Mutating a nanobody against Cas2

The target was Cas2, a bacterial CRISPR-associated endoribonuclease. The binding site combined a helical surface with neighboring strands and loops.

Target sequence: MGKENLHVVCYDVVDDRRRQRVADVLKDFGARVQKSVFECVLDATRRRRLENRLSRLIDKNTDSILIYALCAACVDRKSSLGLAQTGMPESVKIL

Starting nanobody sequence: QVQLQESGGGTVQPGGSLKLSCSAAPEFDLGFYAMGWFRQAPGQEREFVAGISSIDDETYYADSVKGRFTISRDNAMNAVYLQMNSVKAEDTAVYYCAASPRLFFNDKLSSYAYWGQGTQVTVSS

Predicted structure:
């Protein structure tokens, strides 16, 4: 098992069809935590695979994807406010 | 927060060469990010110099440095470099390394979330 990090993926995709495809790809890698935000636990290999799949889907002139890799200390500092979420983030791929 | 560390600044004669380095702690993998070099001369706004994408290492240059400067990445060393050749007086500035979480390259200051403290380059005439 390579070193895995929590990756926060945020997207702003203009076209409805492309936006659905982006979400579908992200479901293969992690969990939706907000309408356009996924949390994905990834090692370097799977991070590159995710990047390659997303880059083929979006229009770089109109769409935006942000990916933040969080170290363990940064994960410890995560906070949540409010009660309603679209999907529950969980670290499910341990071993 | 993440600290990017620039080094290699100094004084260089016009027409000379200088190589800047940008590194980070191992827990901040620069290979995950699009990287950029920016510069700021006294009394001027910070401007884009060169960039390198995270996905395919495609490189980008401001017109003023094209053909003279080369950006490169070494993921094994967790470092990004700016090779400055044929330097001119107008290249005198503080040079900043920056990292962007954007999937694709962008030359706008607002696209970069992480910044170094800067290294001074002085081209003496």
């Amino acid at each position: 098992m390579g070193k895995e990090n929590l990756h926060v993926v945020c997207y702003d995709v203009v076209d409805d069809r492309r936006r659905q495809r982006v979400a579908d790809v992200l479901k293969d890698f992690g969990a939706r935590v907000q309408k356009s935000v996924f949390e994905c636990v990834l090692d370097a290999t799977r991070r590159r695979r995710l990047e390659n799949r997303l880059s083929r889907l979006i229009d770089k002139n109109t769409d935006s994807i942000l990916i933040y890799a969080l170290c363990a200390a940064c994960v410890d500092r995560k906070s949540s406010l409010g009660l309603a979420q679209t999907g529950m983030p969980e670290s499910v791929k341990i071993l | 927060q993440v600290q990017l560390q620039e080094s290699g600044g100094g004084t260089v004669q016009p027409g000379g060469s200088l190589k800047l380095s940008c590194s980070a702690a191992p827990e901040f993998d620069l290979g995950f990010y699009a990287m950029g070099w920016f510069r700021q001369a006294p009394g001027q706004e910070r401007e884009f110099v060169a960039g390198i994408s995270s996905i395919d290492d495609e490189t980008y240059y401001a017109d003023s440095v094209k053909g003279r400067f080369t950006i490169s990445r070494d993921n094994a060393m967790n470092a990004v470099y700016l090779q400055m050749n044929s330097v001119k007086a107008e290249d005198t500035a503080v040079y900043y390394c920056a990292a962007s979480p954007r999937l694709f390259f962008n030359d706008k200051l607002s696209s970069y979330a992480y910044w170094g403290q800067g290294t001074q380059v002085t081209v003496s005439s």

All structures, and every gain, loss or tie, were computed rather than measured. Numbering is sequential along each chain, with no antibody scheme, and all mutations were in the binder.

In the starting design, the binder's CDR3 residues P101 and L103 formed backbone hydrogen bonds with target I67 and I65, while F32 in CDR1 lay between a target helix and the strands.

The first mutant changed F to G at position 32 and P to L at position 101. Its predicted interaction lost much strength against the starting design. F32 had rested on target H7, A44, R47 and A69, and P101 on target L66 and Y68. The mutant had no reliable pose. Losing the aromatic ring, proline's rigidity or both may have been responsible.

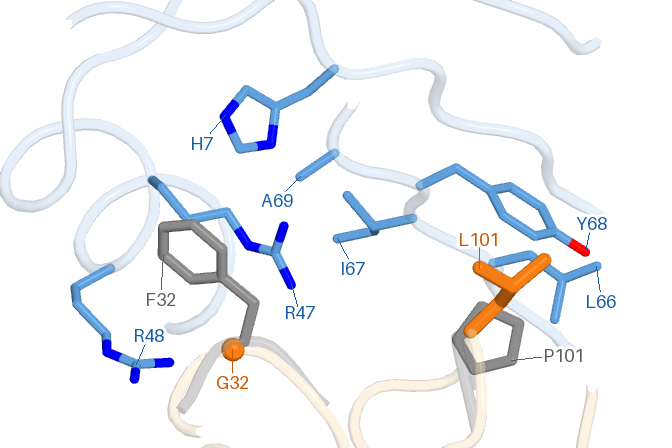
F to G at 32 and P to L at 101 are overlaid on the earlier pose, with old side chains gray, new ones orange, and target H7, R47, R48 and L66 to A69 blue. Here and below, any dashes link polar atoms that lie close in one sampled model; the text goes by what most predictions agree on, which may be fewer bonds.

Changing Y to I at position 33 and P to W at position 101 was predicted to make a far looser binder than the current lead. Y33 had hydrogen-bonded to the backbone of target A69, which isoleucine's side chain cannot do, and tryptophan may have crowded the target strand. The new contacts could not be established.

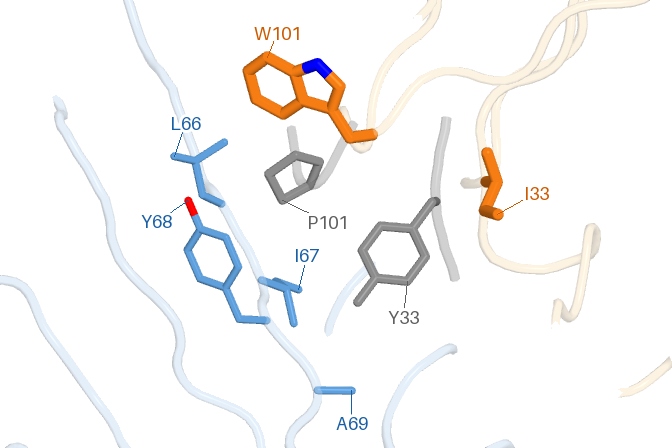
P to W at 101 and Y to I at 33 appear beside target L66 to A69.

For S to T at position 54, I to F at position 55 and P to L at position 101, the computed verdict was strongly unfavorable. Binder S54 and I55 had only grazed the helix around target E51. No dependable pose emerged. Replacing proline was again a suspect, though it was never tested alone.

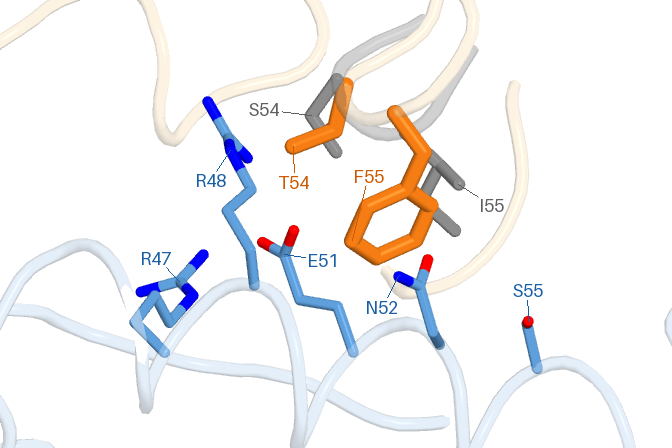
I to F at 55 and S to T at 54 are overlaid on the earlier pose near target R48, E51, N52 and S55.

The next mutant combined F to Q at position 32, P to M at position 101 and F to T at position 104. Its modelled interaction was much weaker than the current lead's, and its placement was uncertain. F104 had lain against target S55, I58 and K60, so polar groups replaced two rings that had provided packing.

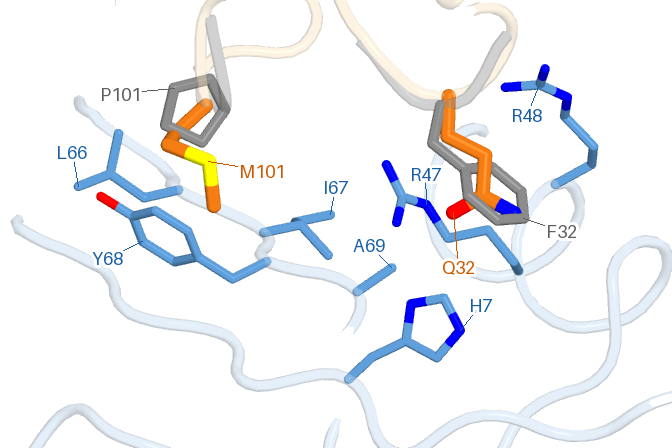
F to Q at 32 and P to M at 101 are overlaid on the earlier pose near target H7, R47 and L66 to A69.

Together, E to D at position 27, S to V at position 54 and Y to W at position 114 gave a tighter predicted binder, which became the current lead. D27 kept the contact with target C71, and V54 still only brushed target R48 and E51. W114 settled against target Y68, which tyrosine had scarcely reached. The larger ring plausibly helped, although its share was not isolated.

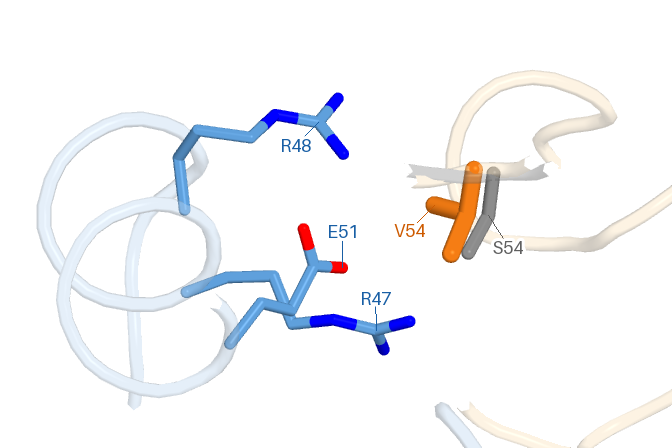
S to V at 54 appears with target R47, R48 and E51.

For L to R at position 103 and F to P at position 104, the predicted verdict was sharply unfavorable. L103 had nestled among target E51, L54, S55 and I65. The mutant could not be placed reliably. Arginine probably suited this partly hydrophobic patch poorly, and proline may have distorted the adjacent backbone pairing.

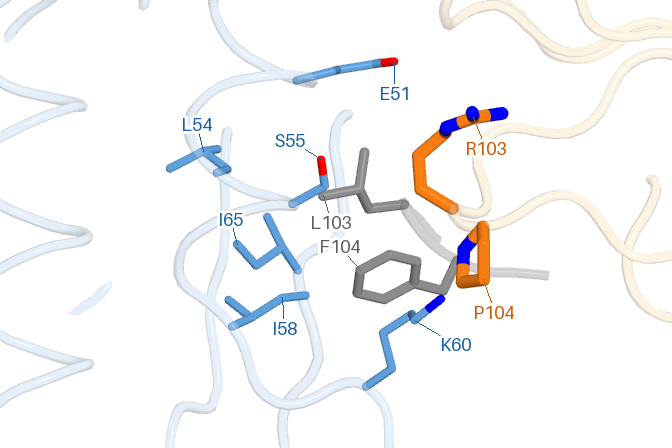
L to R at 103 and F to P at 104 appear with target E51, L54, S55, I58, K60 and I65.

With F to L at position 32, Y to V at position 33 and P to L at position 101, the computed interaction lost considerable strength. No trustworthy pose replaced the old contacts around target H7, R47 and A69. All three new residues were hydrophobic, suggesting that greasiness alone could not substitute for shape and hydrogen bonding.

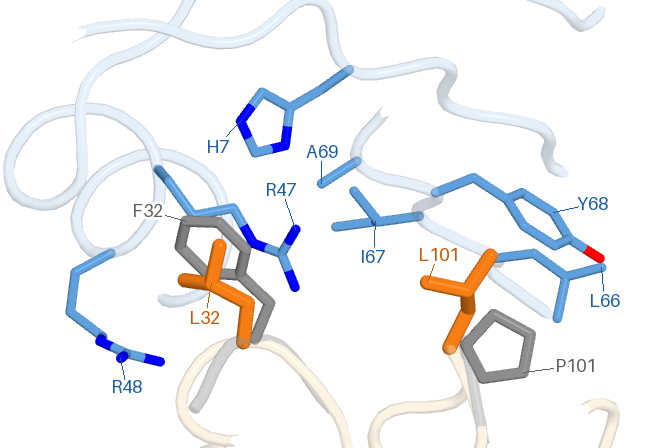
P to L at 101 and F to L at 32 are overlaid on the earlier pose near target H7, R47 and L66 to A69.

Changing G to R at position 31 and D to S at position 107 was predicted to tighten binding, and both mutations were carried forward. Glycine had skimmed target R48, whereas arginine skimmed target A44. Position 107 had no lasting contact before or after, so the contacts did not explain the gain.

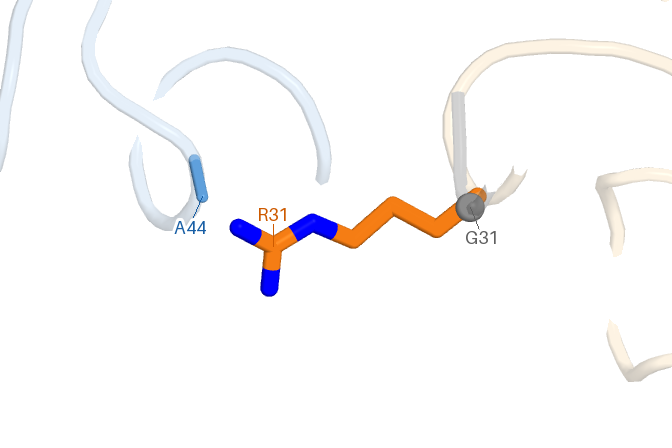
G to R at 31 appears beside target A44.

For Y to W at position 33 and F to H at position 104, the modelled verdict was heavily unfavorable, with no convincing pose. The mutant lost the hydroxyl suited to bonding with target A69 and substituted a more polar ring for the one beside target I58. The two effects could not be separated.

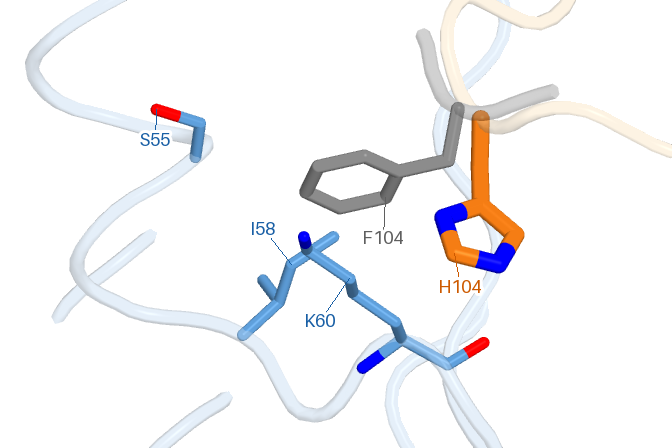
F to H at 104 is overlaid on the earlier pose near target S55, I58 and K60.

The mutant with R to G at position 31 and F to H at position 104 roughly kept the predicted strength of the current lead and was not adopted. G31 made no stable contact, while H104 met target S55, I58 and K60 as phenylalanine had. Histidine was therefore tolerable in this setting.

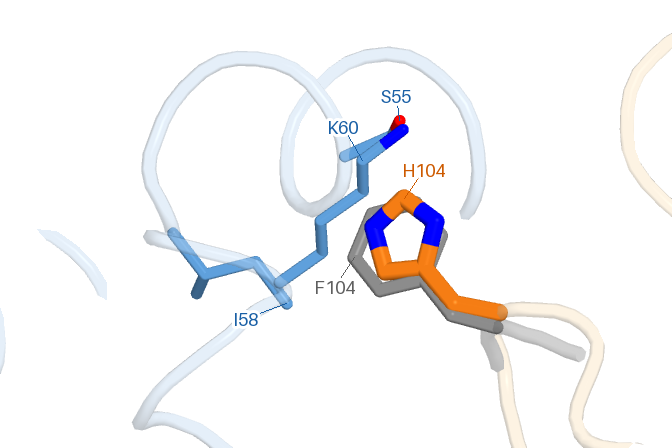
F to H at 104 appears with target S55, I58 and K60.

Changing F to L at position 32, D to S at position 56 and R to P at position 102 gave a much looser predicted binder with an unresolved pose. D56 had hardly touched target R48, but R102 had hydrogen-bonded to target S64 and leaned on target L66. Proline lacks arginine's reach and donor groups, and losing the F32 ring may have added to the cost.

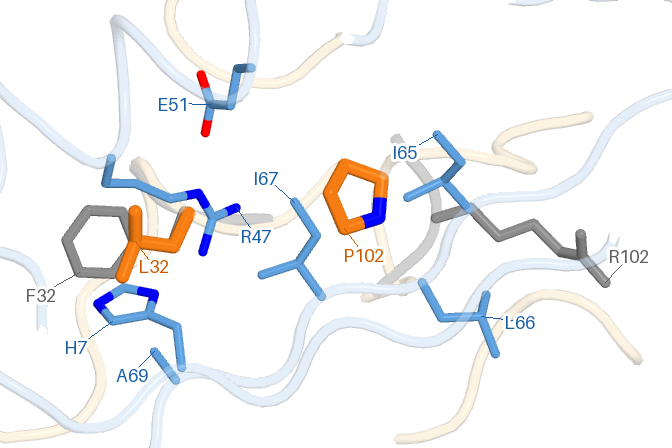
F to L at 32 and R to P at 102 are overlaid on the earlier pose near target H7, R47, I65, L66 and A69.

For R to G at position 31, Y to W at position 33 and W to Y at position 114, the computed verdict was very unfavorable. The old residues had brushed target A44, bonded to A69 and pressed on Y68, respectively. Two earlier mutations were undone here, but without a credible pose the cause stayed open.

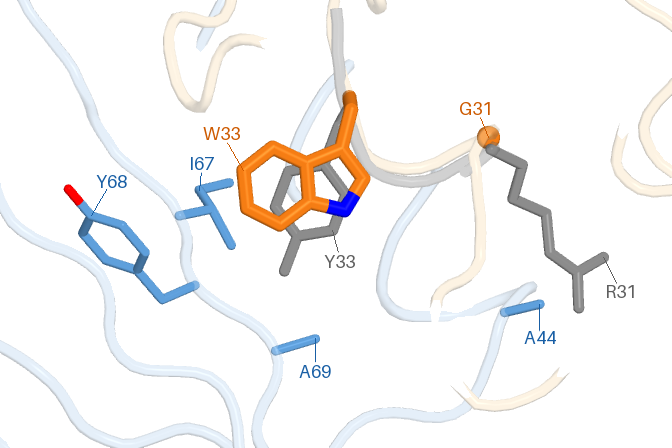
Y to W at 33 and R to G at 31 appear with target A44, I67, Y68 and A69.

With Y to W at position 33 and F to L at position 104, the predicted interaction gained strength, and this mutant became the current lead. W33 traded the hydrogen bond for packing against target Y68 and A69. L104 kept target I58 and K60 but gave up S55. Tryptophan's broad face may have helped, yet it had also appeared in two large losses, so its value seemed to depend on the accompanying residues.

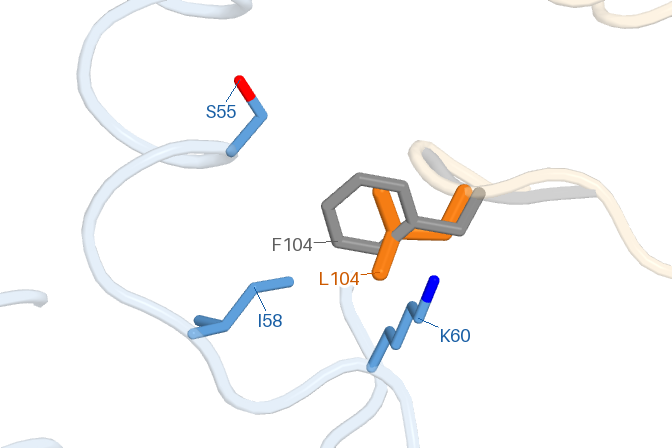
F to L at 104 appears with target S55, I58 and K60.

Changing D to G at position 56, L to H at position 104 and Y to F at position 112 was predicted to loosen binding greatly, leaving no reliable pose. Of the old residues, only L104 had steady contacts, with target I58 and K60. Histidine at 104 had now fared badly twice alongside W33 but acceptably alongside Y33, hinting at a poor combination.

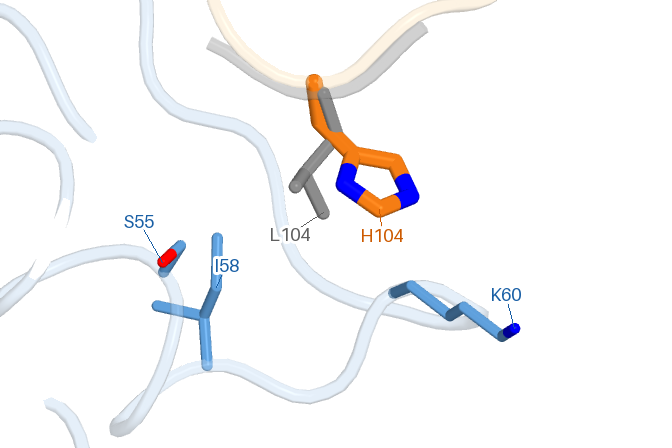
L to H at 104 is overlaid on the earlier pose near target S55, I58 and K60.

For D to V at position 27 and L to D at position 104, the predicted verdict was strongly unfavorable, and the placement was unclear. D27 by then only grazed target C71. Putting a charge where leucine had covered target I58 was probably costly, despite the nearby positive K60.

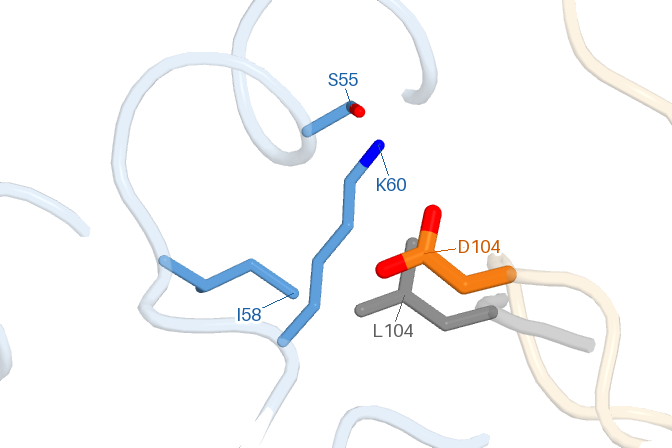
L to D at 104 appears with target S55, I58 and K60.

With L to I at position 30 and R to G at position 31, the modelled interaction fell far below the current lead's and had no dependable pose. L30 had lacked persistent contacts and R31 had only skimmed target A44, so the contacts offered little explanation. CDR1 may have changed shape.

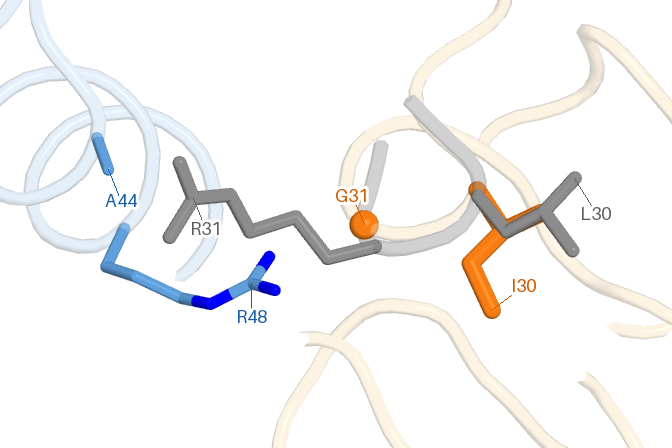
R to G at 31 and L to I at 30 are overlaid on the earlier pose near target A44 and R48.

The best design overall carried D27, R31, W33, V54, L104, S107 and W114. It was predicted to be far better than the start, with moderate confidence in its modelled interface.

Final sequence: QVQLQESGGGTVQPGGSLKLSCSAAPDFDLRFWAMGWFRQAPGQEREFVAGISVIDDETYYADSVKGRFTISRDNAMNAVYLQMNSVKAEDTAVYYCAASPRLLFNSKLSSYAWWGQGTQVTVSS

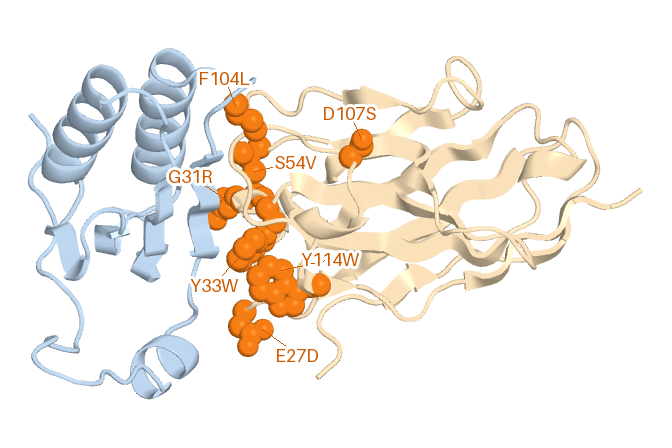
The final complex is shown with the target pale blue, the binder pale orange and side chains that differ from the start as orange spheres.

The predictions favored a CDR3 paired backbone to backbone with the target strand. It had proline at 101 against target L66 and Y68, arginine at 102 bonding to target S64, and leucine at 103 between helix and strand. Position 104 suited an uncharged side chain against target I58 and K60, with leucine in the best combination. Around this core, the favored binder set aromatic F32 against target H7, A44, R47 and A69, and both W33 and W114 against target Y68. Its aliphatic V54 and I55 rested on the helix at target E51.

The predictions disfavored every mutant that replaced binder F32, P101, R102 or L103, as well as those with aspartate, proline or threonine at 104, or histidine there alongside W33. Because mutations always came in groups, these preferences applied more firmly to combinations than to single residues.